# Mutations in a nanobody designed against a streptococcal DUF3990 protein

The starting design was a nanobody (VHH) of 121 residues for which modelling found no reliable position on the target, a DUF3990 domain-containing protein from Streptococcus. All structures and effects on binding described here were computed, not measured.

Target sequence, possibly one domain of the protein: MKLYHYSTFENFPSIQKEGLKIGSDGFVYLAESHELARAFAYFYGLQAYALFEVDIEPNEISESTDHNAEYFKGLTQKTSAKCYISEHNIPADRVKFIDMFWV

Starting nanobody: QVQLVESGGGSVQAGGSLRLSCAASGYTDSSYTFAWFRQAPGKGDERVAVIDTSSGRTNYADSVKGRFTISQDNAKNTVYLQMNSLKPEDTALYYCASDRNRDHPSPSINWGQGTQVTVSS

This is the structural model for those sequences.
């Protein structure tokens, strides 16, 4: 299935080379849509960010409820705002750069 | 658990100033992002200003650049929005939001209940 991840501009080169690494909380976070991933970046006021598409199987992830789904449904004007977690690093060959955004 | 309480709203004539406060409780460190949002009648939510309290980085909506200033105090639990040269178009419910930096890339967002600002022409 296709899920989405934003990253800071500083992390772009390492993601292209090494893929997505679990954070200090032990997870990689993946948004159900590229609009949701961009909305996460918007909340933090990022001046520039990269968007990635991630090819992953449903048995490799779990649904996350840590984010404020009601706010993000409103912000993205969608009926769903699902986010997922992976407990494992995602190798670079499963991560595709989509676009770079500037504010 | 984090709680946010806004204050400082009210009515003011065009050209006037107001200072909004967002008092936070329940935070255990200073690595947060705070944002001010506003909702005007007939419009969607607008992120007005944002501050990363660890780095001091700020960003502003174009509609308020040069008139509004977001800041934090030395206590690190209160964020301010200084609003100068107010226009009737600034009339809105203003509310603050926050989330923890860097360890949680999907915002869980803590919201305040909002404070009304009304600018008369």
């Amino acid at each position: 299935m296709k899920l989405y991840h934003y990253s800071t501009f500083e992390n772009f080169p390492s993601i292209q080379k090494e893929g997505l690494k679990i954070g200090s909380d032990g997870f990689v976070y993946l948004a159900e849509s590229h609009e949701l991933a961009r909305a996460f970046a918007y909340f933090y006021g990022l001046q520039a960010y990269a968007l990635f598409e991630v090819d992953i199987e449903p048995n490799e992830i779990s649904e996350s409820t840590d984010h404020n789904a009601e706010y993000f449904k409103g912000l993205t004007q969608k009926t769903s705002a699902k986010c997922y977690i992976s407990e494992h690093n995602i190798p670079a060959d499963r991560v595709k750069f989509i676009d770079m955004f500037w504010v | 658990q984090v709680q946010l309480v806004e204050s400082g709203g009210g009515s003011v004539q065009a050209g006037g100033s107001l200072r909004l406060s967002c008092a936070a409780s329940g935070y255990t460190d200073s690595s947060y992002t705070f944002a001010w949002f506003r909702q005007a009648p007939g419009k969607g939510d607008e992120r007005v200003a944002v501050i990363d309290t660890s780095s001091g980085r700020t960003n502003y909506a174009d509609s308020v650049k040069g008139r509004f200033t977001i800041s934090q105090d030395n206590a690190k639990n209160t964020v301010y929005l200084q609003m100068n040269s107010l226009k009737p178009e600034d009339t809105a419910l203003y509310y603050c939001a926050s989330d923890r930096n860097r360890d949680h890339p999907s915002p869980s967002i803590n919201w305040g209940q909002g404070t009304q600002v009304t600018v008369s022409s």

Residues are numbered sequentially along each chain, not by an antibody scheme. Every mutation was in the nanobody, and each variant was made from and compared with the best design so far.

Variant 1. T33V/R57S was predicted to weaken binding. It replaced a hydroxyl with a methyl group in CDR1 and a long, positive side chain with a short, neutral one in CDR2. Neither the starting design nor the variant had a dependable pose, so contacts could not explain the decline. The starting design was kept.

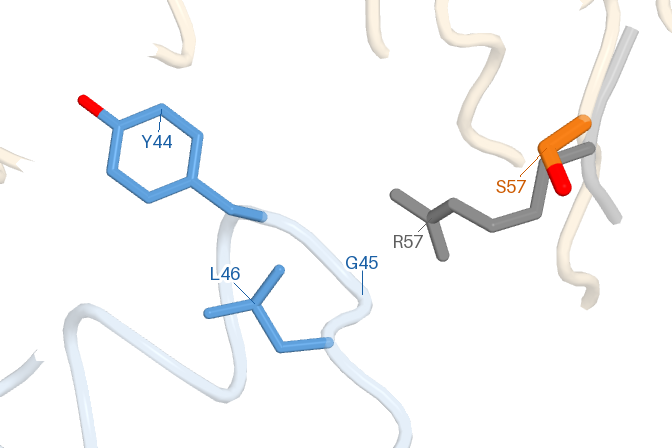
R57S near target Y44, G45 and L46, with the old side chain in gray, the new one in orange and target residues in blue. In every panel, a dashed line is a polar contact in that particular model; the description keeps to bonds found in a majority of the models.

Variant 2. D99T/P105R/P107A, all in CDR3, scored below the starting design. The mutations removed a negative charge, added a positive one and took out two prolines, which restrict the backbone. The nanobody still had no defined placement, leaving the cause unclear, and the variant was dropped.

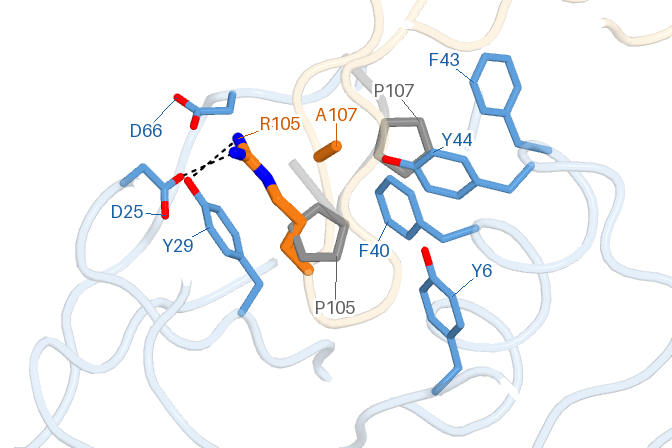
P105R and P107A near target Y6, Y29, F40, F43 and Y44.

Variant 3. D99A/H104G/S106A was predicted to strengthen binding. With these smaller CDR3 residues, the nanobody took up a defined pose. A99 packed against target F43 and Y44, and A106 against target F40, all helical residues. The backbone of G104 hydrogen-bonded to Y6 on a target strand, including to its main chain. Methyl groups probably suited the aromatic patch better than a carboxylate or hydroxyl, and glycine may have let the loop approach the strand, although no mutation was tested alone. All three were carried forward.

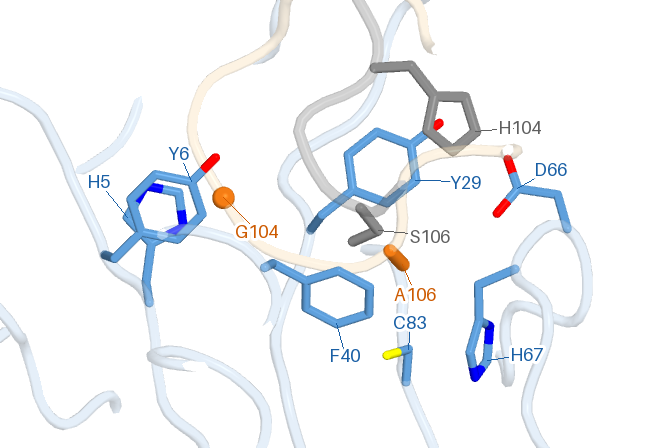
S106A and H104G with target H5, Y6, F40, H67 and C83.

Variant 4. T33A/R100L/D103S scored far below the best design so far, variant 3. In that design, T33 in CDR1 lay against target Y44. In CDR3, the backbone of R100 hydrogen-bonded to the same tyrosine, and D103 to target S7 and N11. The variant had no reliable pose and was discarded. Shortening residues 33 and 103 may have removed useful contacts, but their effects could not be separated from that of the leucine.

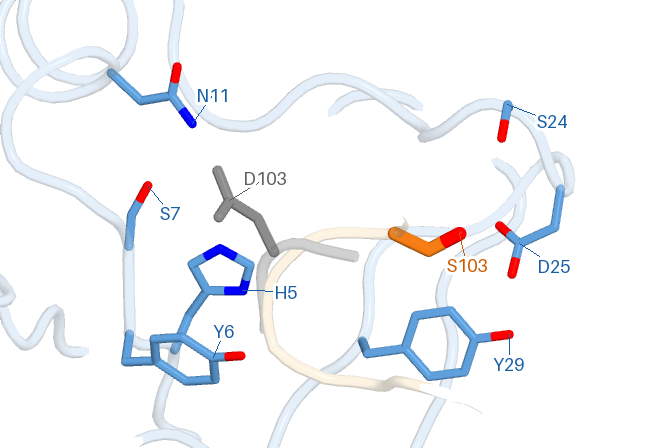
D103S near target Y6, S7 and N11, with the variant laid onto the earlier design's pose.

Variant 5. For N59F/N101V, the prediction was much weaker binding. N59 in CDR2 had hydrogen-bonded to the backbone of G45 in a target loop, whereas N101 in CDR3 had only grazed target Y44. A phenylalanine side chain cannot replace that bond, making N59F the more obvious suspect, though the valine may have contributed. The pose became uncertain, and both asparagines were retained.

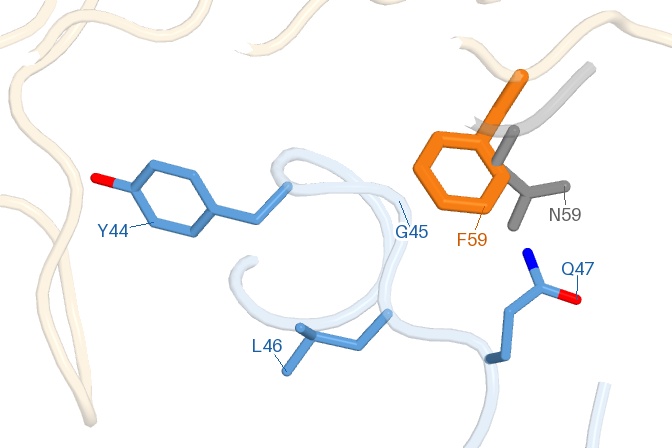
N59F beside target Y44, G45, L46 and Q47.

Variant 6. N101F/D103V/P107E scored below the best design so far. Of these CDR3 residues, N101 and P107 had made only marginal contact, the latter with target D66 and H67. Valine could not reproduce the hydrogen bonds from D103 to target S7 and N11, and glutamate may have brought an unfavorable charge near target D66. No settled pose was available to check either explanation, and the variant was set aside.

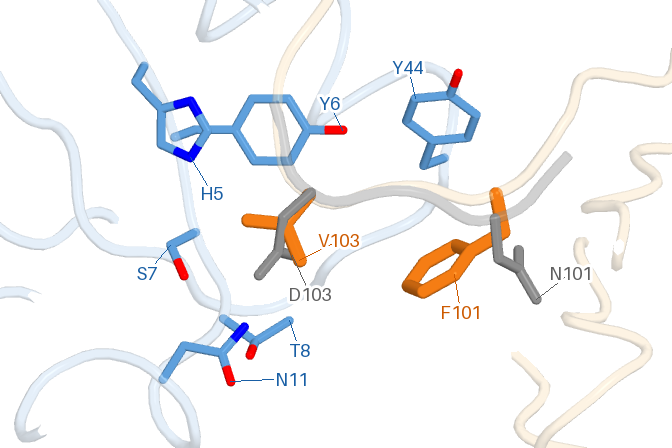
D103V and N101F near target S7, T8, N11 and Y44.

Variant 7. N59E/R102K/D103G was predicted to weaken binding. R102 in CDR3 had formed a salt bridge with target D25, packed and hydrogen-bonded with target Y29, and bonded through its backbone to target Y6. Lysine kept the charge but lacked arginine's flat guanidinium group, which suits both carboxylates and aromatic rings. The variant also exchanged the amide at 59 for an acid and removed the side chain at 103. Any of these changes could have cost it the pose, and none was kept.

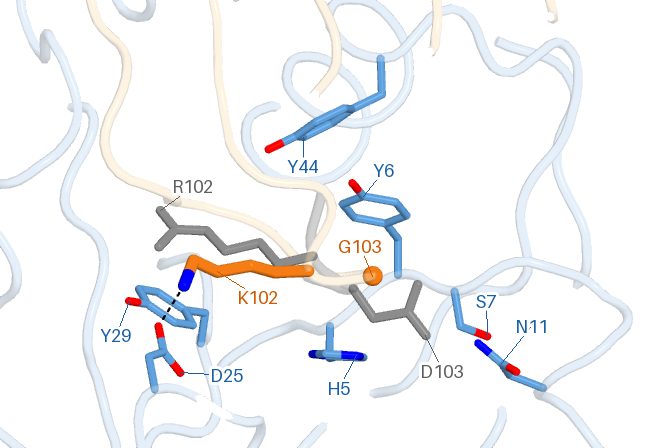
R102K and D103G near target S7, N11, D25 and Y29.

Variant 8. A99N/D103Y also scored below the best design so far. It put a polar amide where A99 had touched target F43 and Y44, and a bulky ring where D103 had bonded to target S7 and N11. Either could have been a poor fit, but the model gave no dependable placement from which to judge. Variant 3 remained the reference.

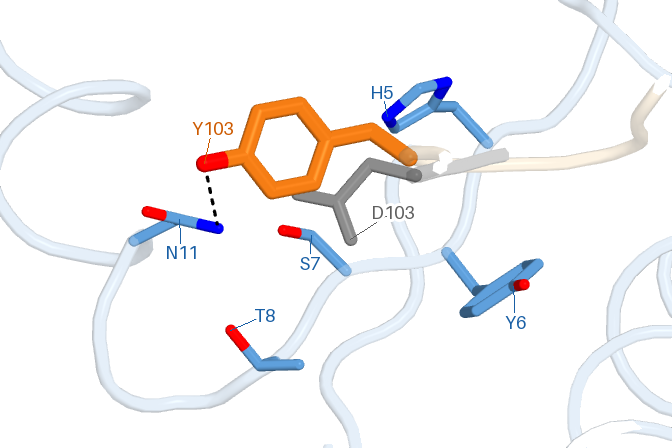
D103Y near target Y6, S7, T8 and N11.

Variant 9. P107L left predicted binding essentially unchanged. The CDR3 proline had scarcely reached target D66 and H67, while the leucine packed against target Y29 and Y44. The position thus accepted a larger nonpolar residue, but the added contact brought no net benefit, perhaps because the loop lost some rigidity. Proline was retained.

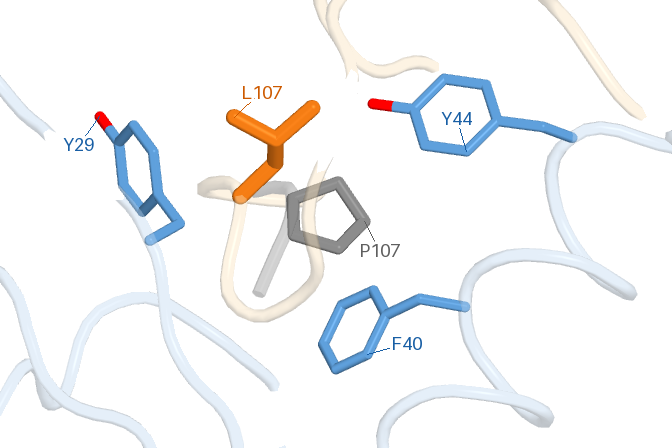
P107L with target Y29, F40 and Y44.

Variant 10. R100N scored about level with the best design so far. This CDR3 residue hydrogen-bonded to target Y44 through its backbone, and asparagine preserved the bond. The length and charge of the arginine therefore appeared to matter little here. The mutation offered no advantage and was not adopted.

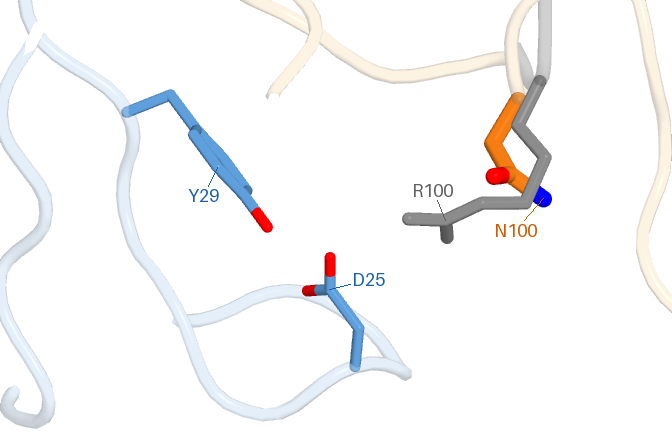
R100N near target D25 and Y29.

Variant 11. T33Y/R102I was predicted to weaken binding sharply. The tyrosine introduced a large ring where T33 had rested on target Y44. The isoleucine could offer neither the salt bridge to target D25 nor the side-chain hydrogen bond to target Y29 that R102 had made. Crowding, lost polar contacts or both may explain why no clear pose remained. The variant was dropped.

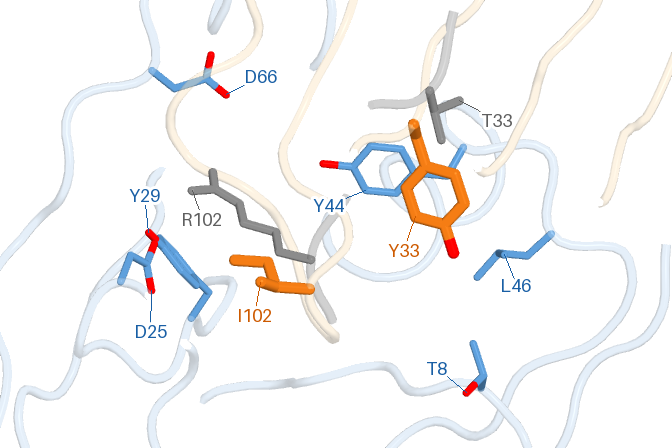
R102I and T33Y near target D25, Y29, Y44 and L46.

Variant 12. R102W/G104A/P107D scored below the best design so far. Tryptophan removed the positive charge paired with target D25, alanine added a methyl group where the G104 backbone met target Y6, and aspartate placed an acid at a position that had been close to target D66. Each was a plausible liability, but the variant could not be placed with confidence, and none was carried forward.

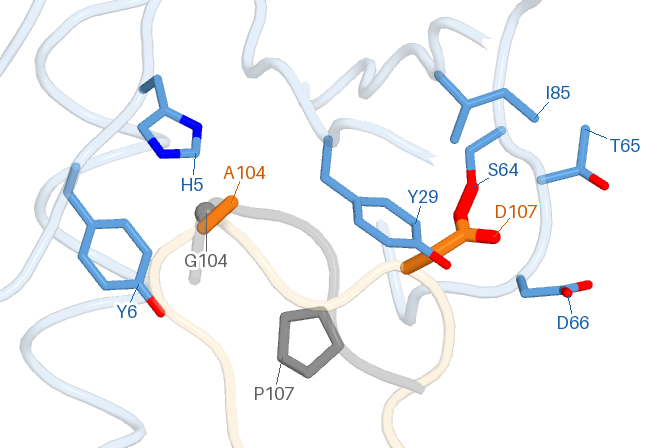
P107D and G104A near target H5, Y6, Y29 and D66.

Variant 13. With T33G/G104W, predicted binding fell steeply. The first mutation deleted the side chain that had packed on target Y44. The second put the largest side chain where glycine had bonded, main chain to main chain, with target Y6. Such a close approach may have left no room for an indole ring, although the lack of a reliable pose kept this an inference. The variant was discarded.

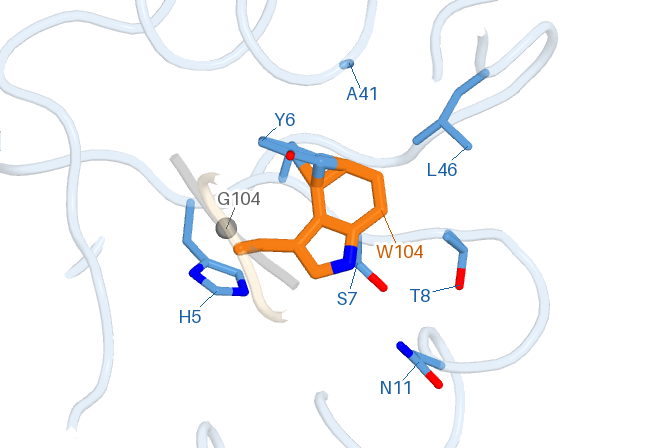
G104W near target H5, Y6, S7, T8 and N11.

Variant 14. T33M/G104F scored below the best design so far and was not kept. Methionine lengthened the residue facing target Y44, and phenylalanine added bulk beside target Y6. The pose was again uncertain. Alanine, tryptophan and phenylalanine at 104 had now each accompanied a decline, consistent with a preference for glycine, but always alongside other mutations.

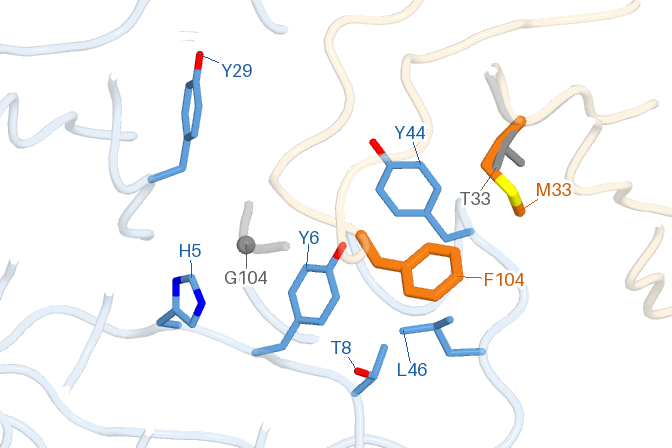
G104F and T33M near target H5, Y6, Y44 and L46, with the variant laid onto the earlier design's pose.

Variant 15. R57Y/P105G was predicted to strengthen binding greatly. R57 in CDR2 had made no consistent contact, whereas Y57 packed on target G45 and hydrogen-bonded to its backbone. In CDR3, G105 gave up the proline's packing against target Y29, L30, A31 and F40 and made a backbone hydrogen bond to target Y6, while G104 lost one such bond. Nanobody P107 now packed on target F43 and F72, and nanobody I109 on target Y71. Glycine's flexibility may have let CDR3 settle more fully onto the aromatic helices, though this variant alone could not divide the credit. Both mutations were carried forward.

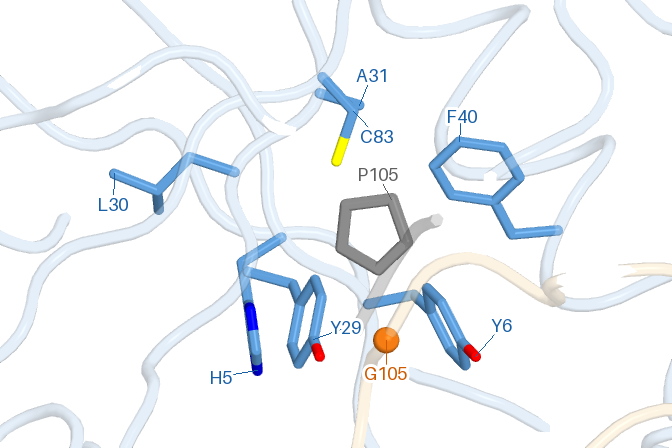
P105G with target Y6, Y29, L30, A31 and F40.

Variant 16. R102Y scored below the best design so far, now variant 15. There, R102 formed a salt bridge with target D66 and both packed and hydrogen-bonded with target Y29. Tyrosine kept only the packing. Nanobody A106 gained contact with target Y29, but a hydrogen bond between framework R47 and target Y42 disappeared. This single mutation suggested that ring packing was not enough at 102, in line with the earlier lysine, isoleucine and tryptophan variants. Arginine was retained.

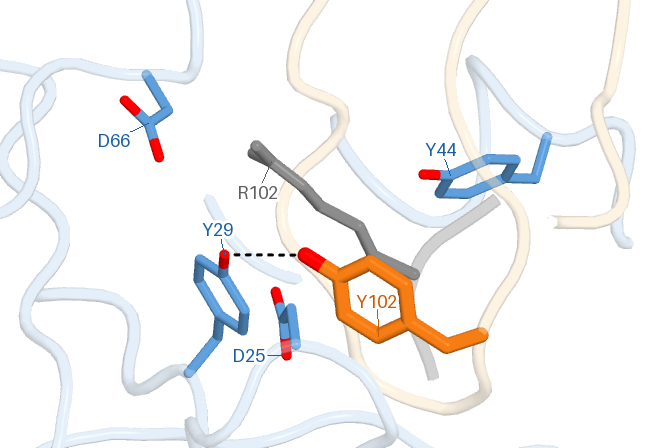
R102Y with target D25, Y29, Y44 and D66.

Variant 17. G105N was predicted to weaken binding substantially. The asparagine packed on target Y29, but the backbone hydrogen bond to target Y6 was lost. New contacts from framework F37 to target Y71, and from nanobody D103 to the backbone of target T8, did not compensate. A side chain at 105 probably hindered the loop conformation that glycine allowed, so glycine stayed.

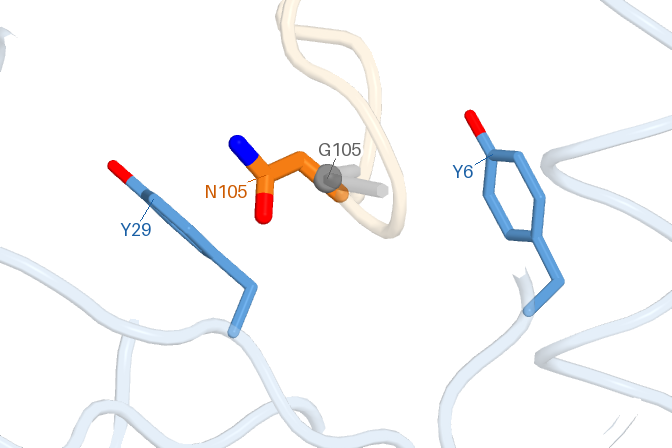
G105N with target Y6 and Y29.

Variant 18. A99L/G105N/A106L scored far below the best design so far. A99 had packed on target F43, and A106 against target F40, H67 and C83. With both enlarged and G105 replaced, the nanobody had no dependable pose. The leucines may have been too bulky, but G105N alone had already caused a large decline, so their role was unresolved. The variant was dropped.

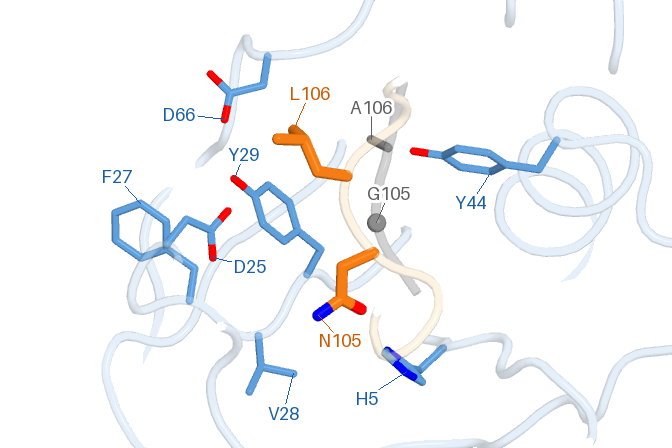
G105N and A106L near target H5, D25, Y29, Y44 and D66.

Variant 19. Y57R, which restored the original CDR2 residue, was predicted to strengthen binding. Tyrosine had packed on target G45 and bonded to its backbone, whereas arginine hydrogen-bonded to the backbones of target Y44 and G45. Its long side chain, tipped with hydrogen-bond donors, probably suited the carbonyls at this helix end, and the gain came despite loss of the bond between framework R47 and target Y42. The mutation was kept. Because the result differed from variant 3 only by P105G, it also attributed the gain in variant 15 to that glycine.

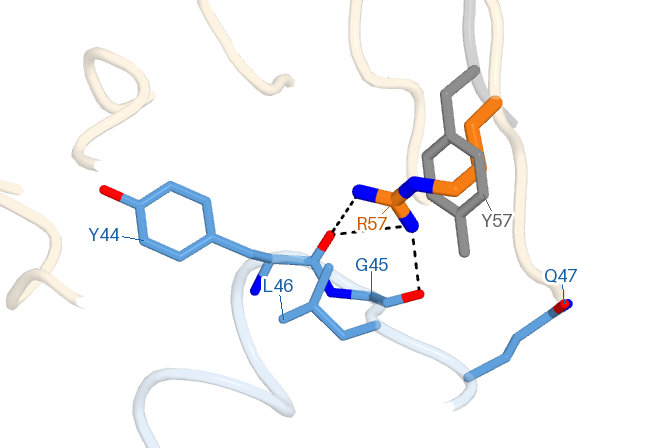
Y57R with target Y44, G45, L46 and Q47.

Variant 19 was the best design overall. It carried D99A/H104G/P105G/S106A relative to the starting design, scored far above it, and had a confidently predicted interface.

Final nanobody: QVQLVESGGGSVQAGGSLRLSCAASGYTDSSYTFAWFRQAPGKGDERVAVIDTSSGRTNYADSVKGRFTISQDNAKNTVYLQMNSLKPEDTALYYCASARNRDGGAPSINWGQGTQVTVSS

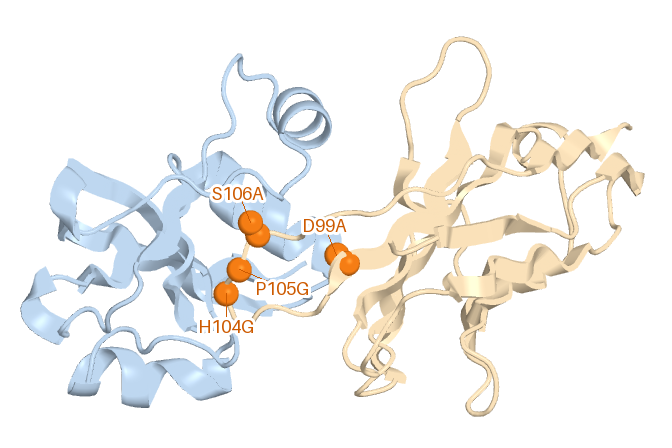
The final complex, with the target in pale blue, the nanobody in pale orange and side chains that differ from the start as orange spheres.

For this target, the predictions favored nonpolar cover for the helical aromatic residues F40, F43, Y44, Y71 and F72. Nanobody A97, A99, A106, P107 and I109 in CDR3 supplied much of it, supported by T33 in CDR1 and by framework F37 and W111. They also favored a small, flexible stretch of loop beside target Y6. The evidence was strongest for glycine at nanobody position 105, while G104, A99 and A106 were supported only in combination.

Around this patch, the predictions favored specific polar partners. Nanobody R102 paired with target D25 and D66 and lay on target Y29, and nanobody R57 and N59 bonded to the target backbone at Y44 and G45. Nanobody D103 bonded to target N11, and nanobody S108 to the backbone of target D66. Position 100 contributed through its backbone and tolerated asparagine, and position 107 tolerated leucine before P105G was introduced.

The changes most clearly disfavored by the predictions were a side chain at nanobody position 105 and tyrosine in place of arginine at 57 or 102. Added bulk at 99, 104 or 106, acids at 107, and replacement of T33, N59 or D103 appeared only in lower-scoring combinations, and so gave weaker grounds for avoidance.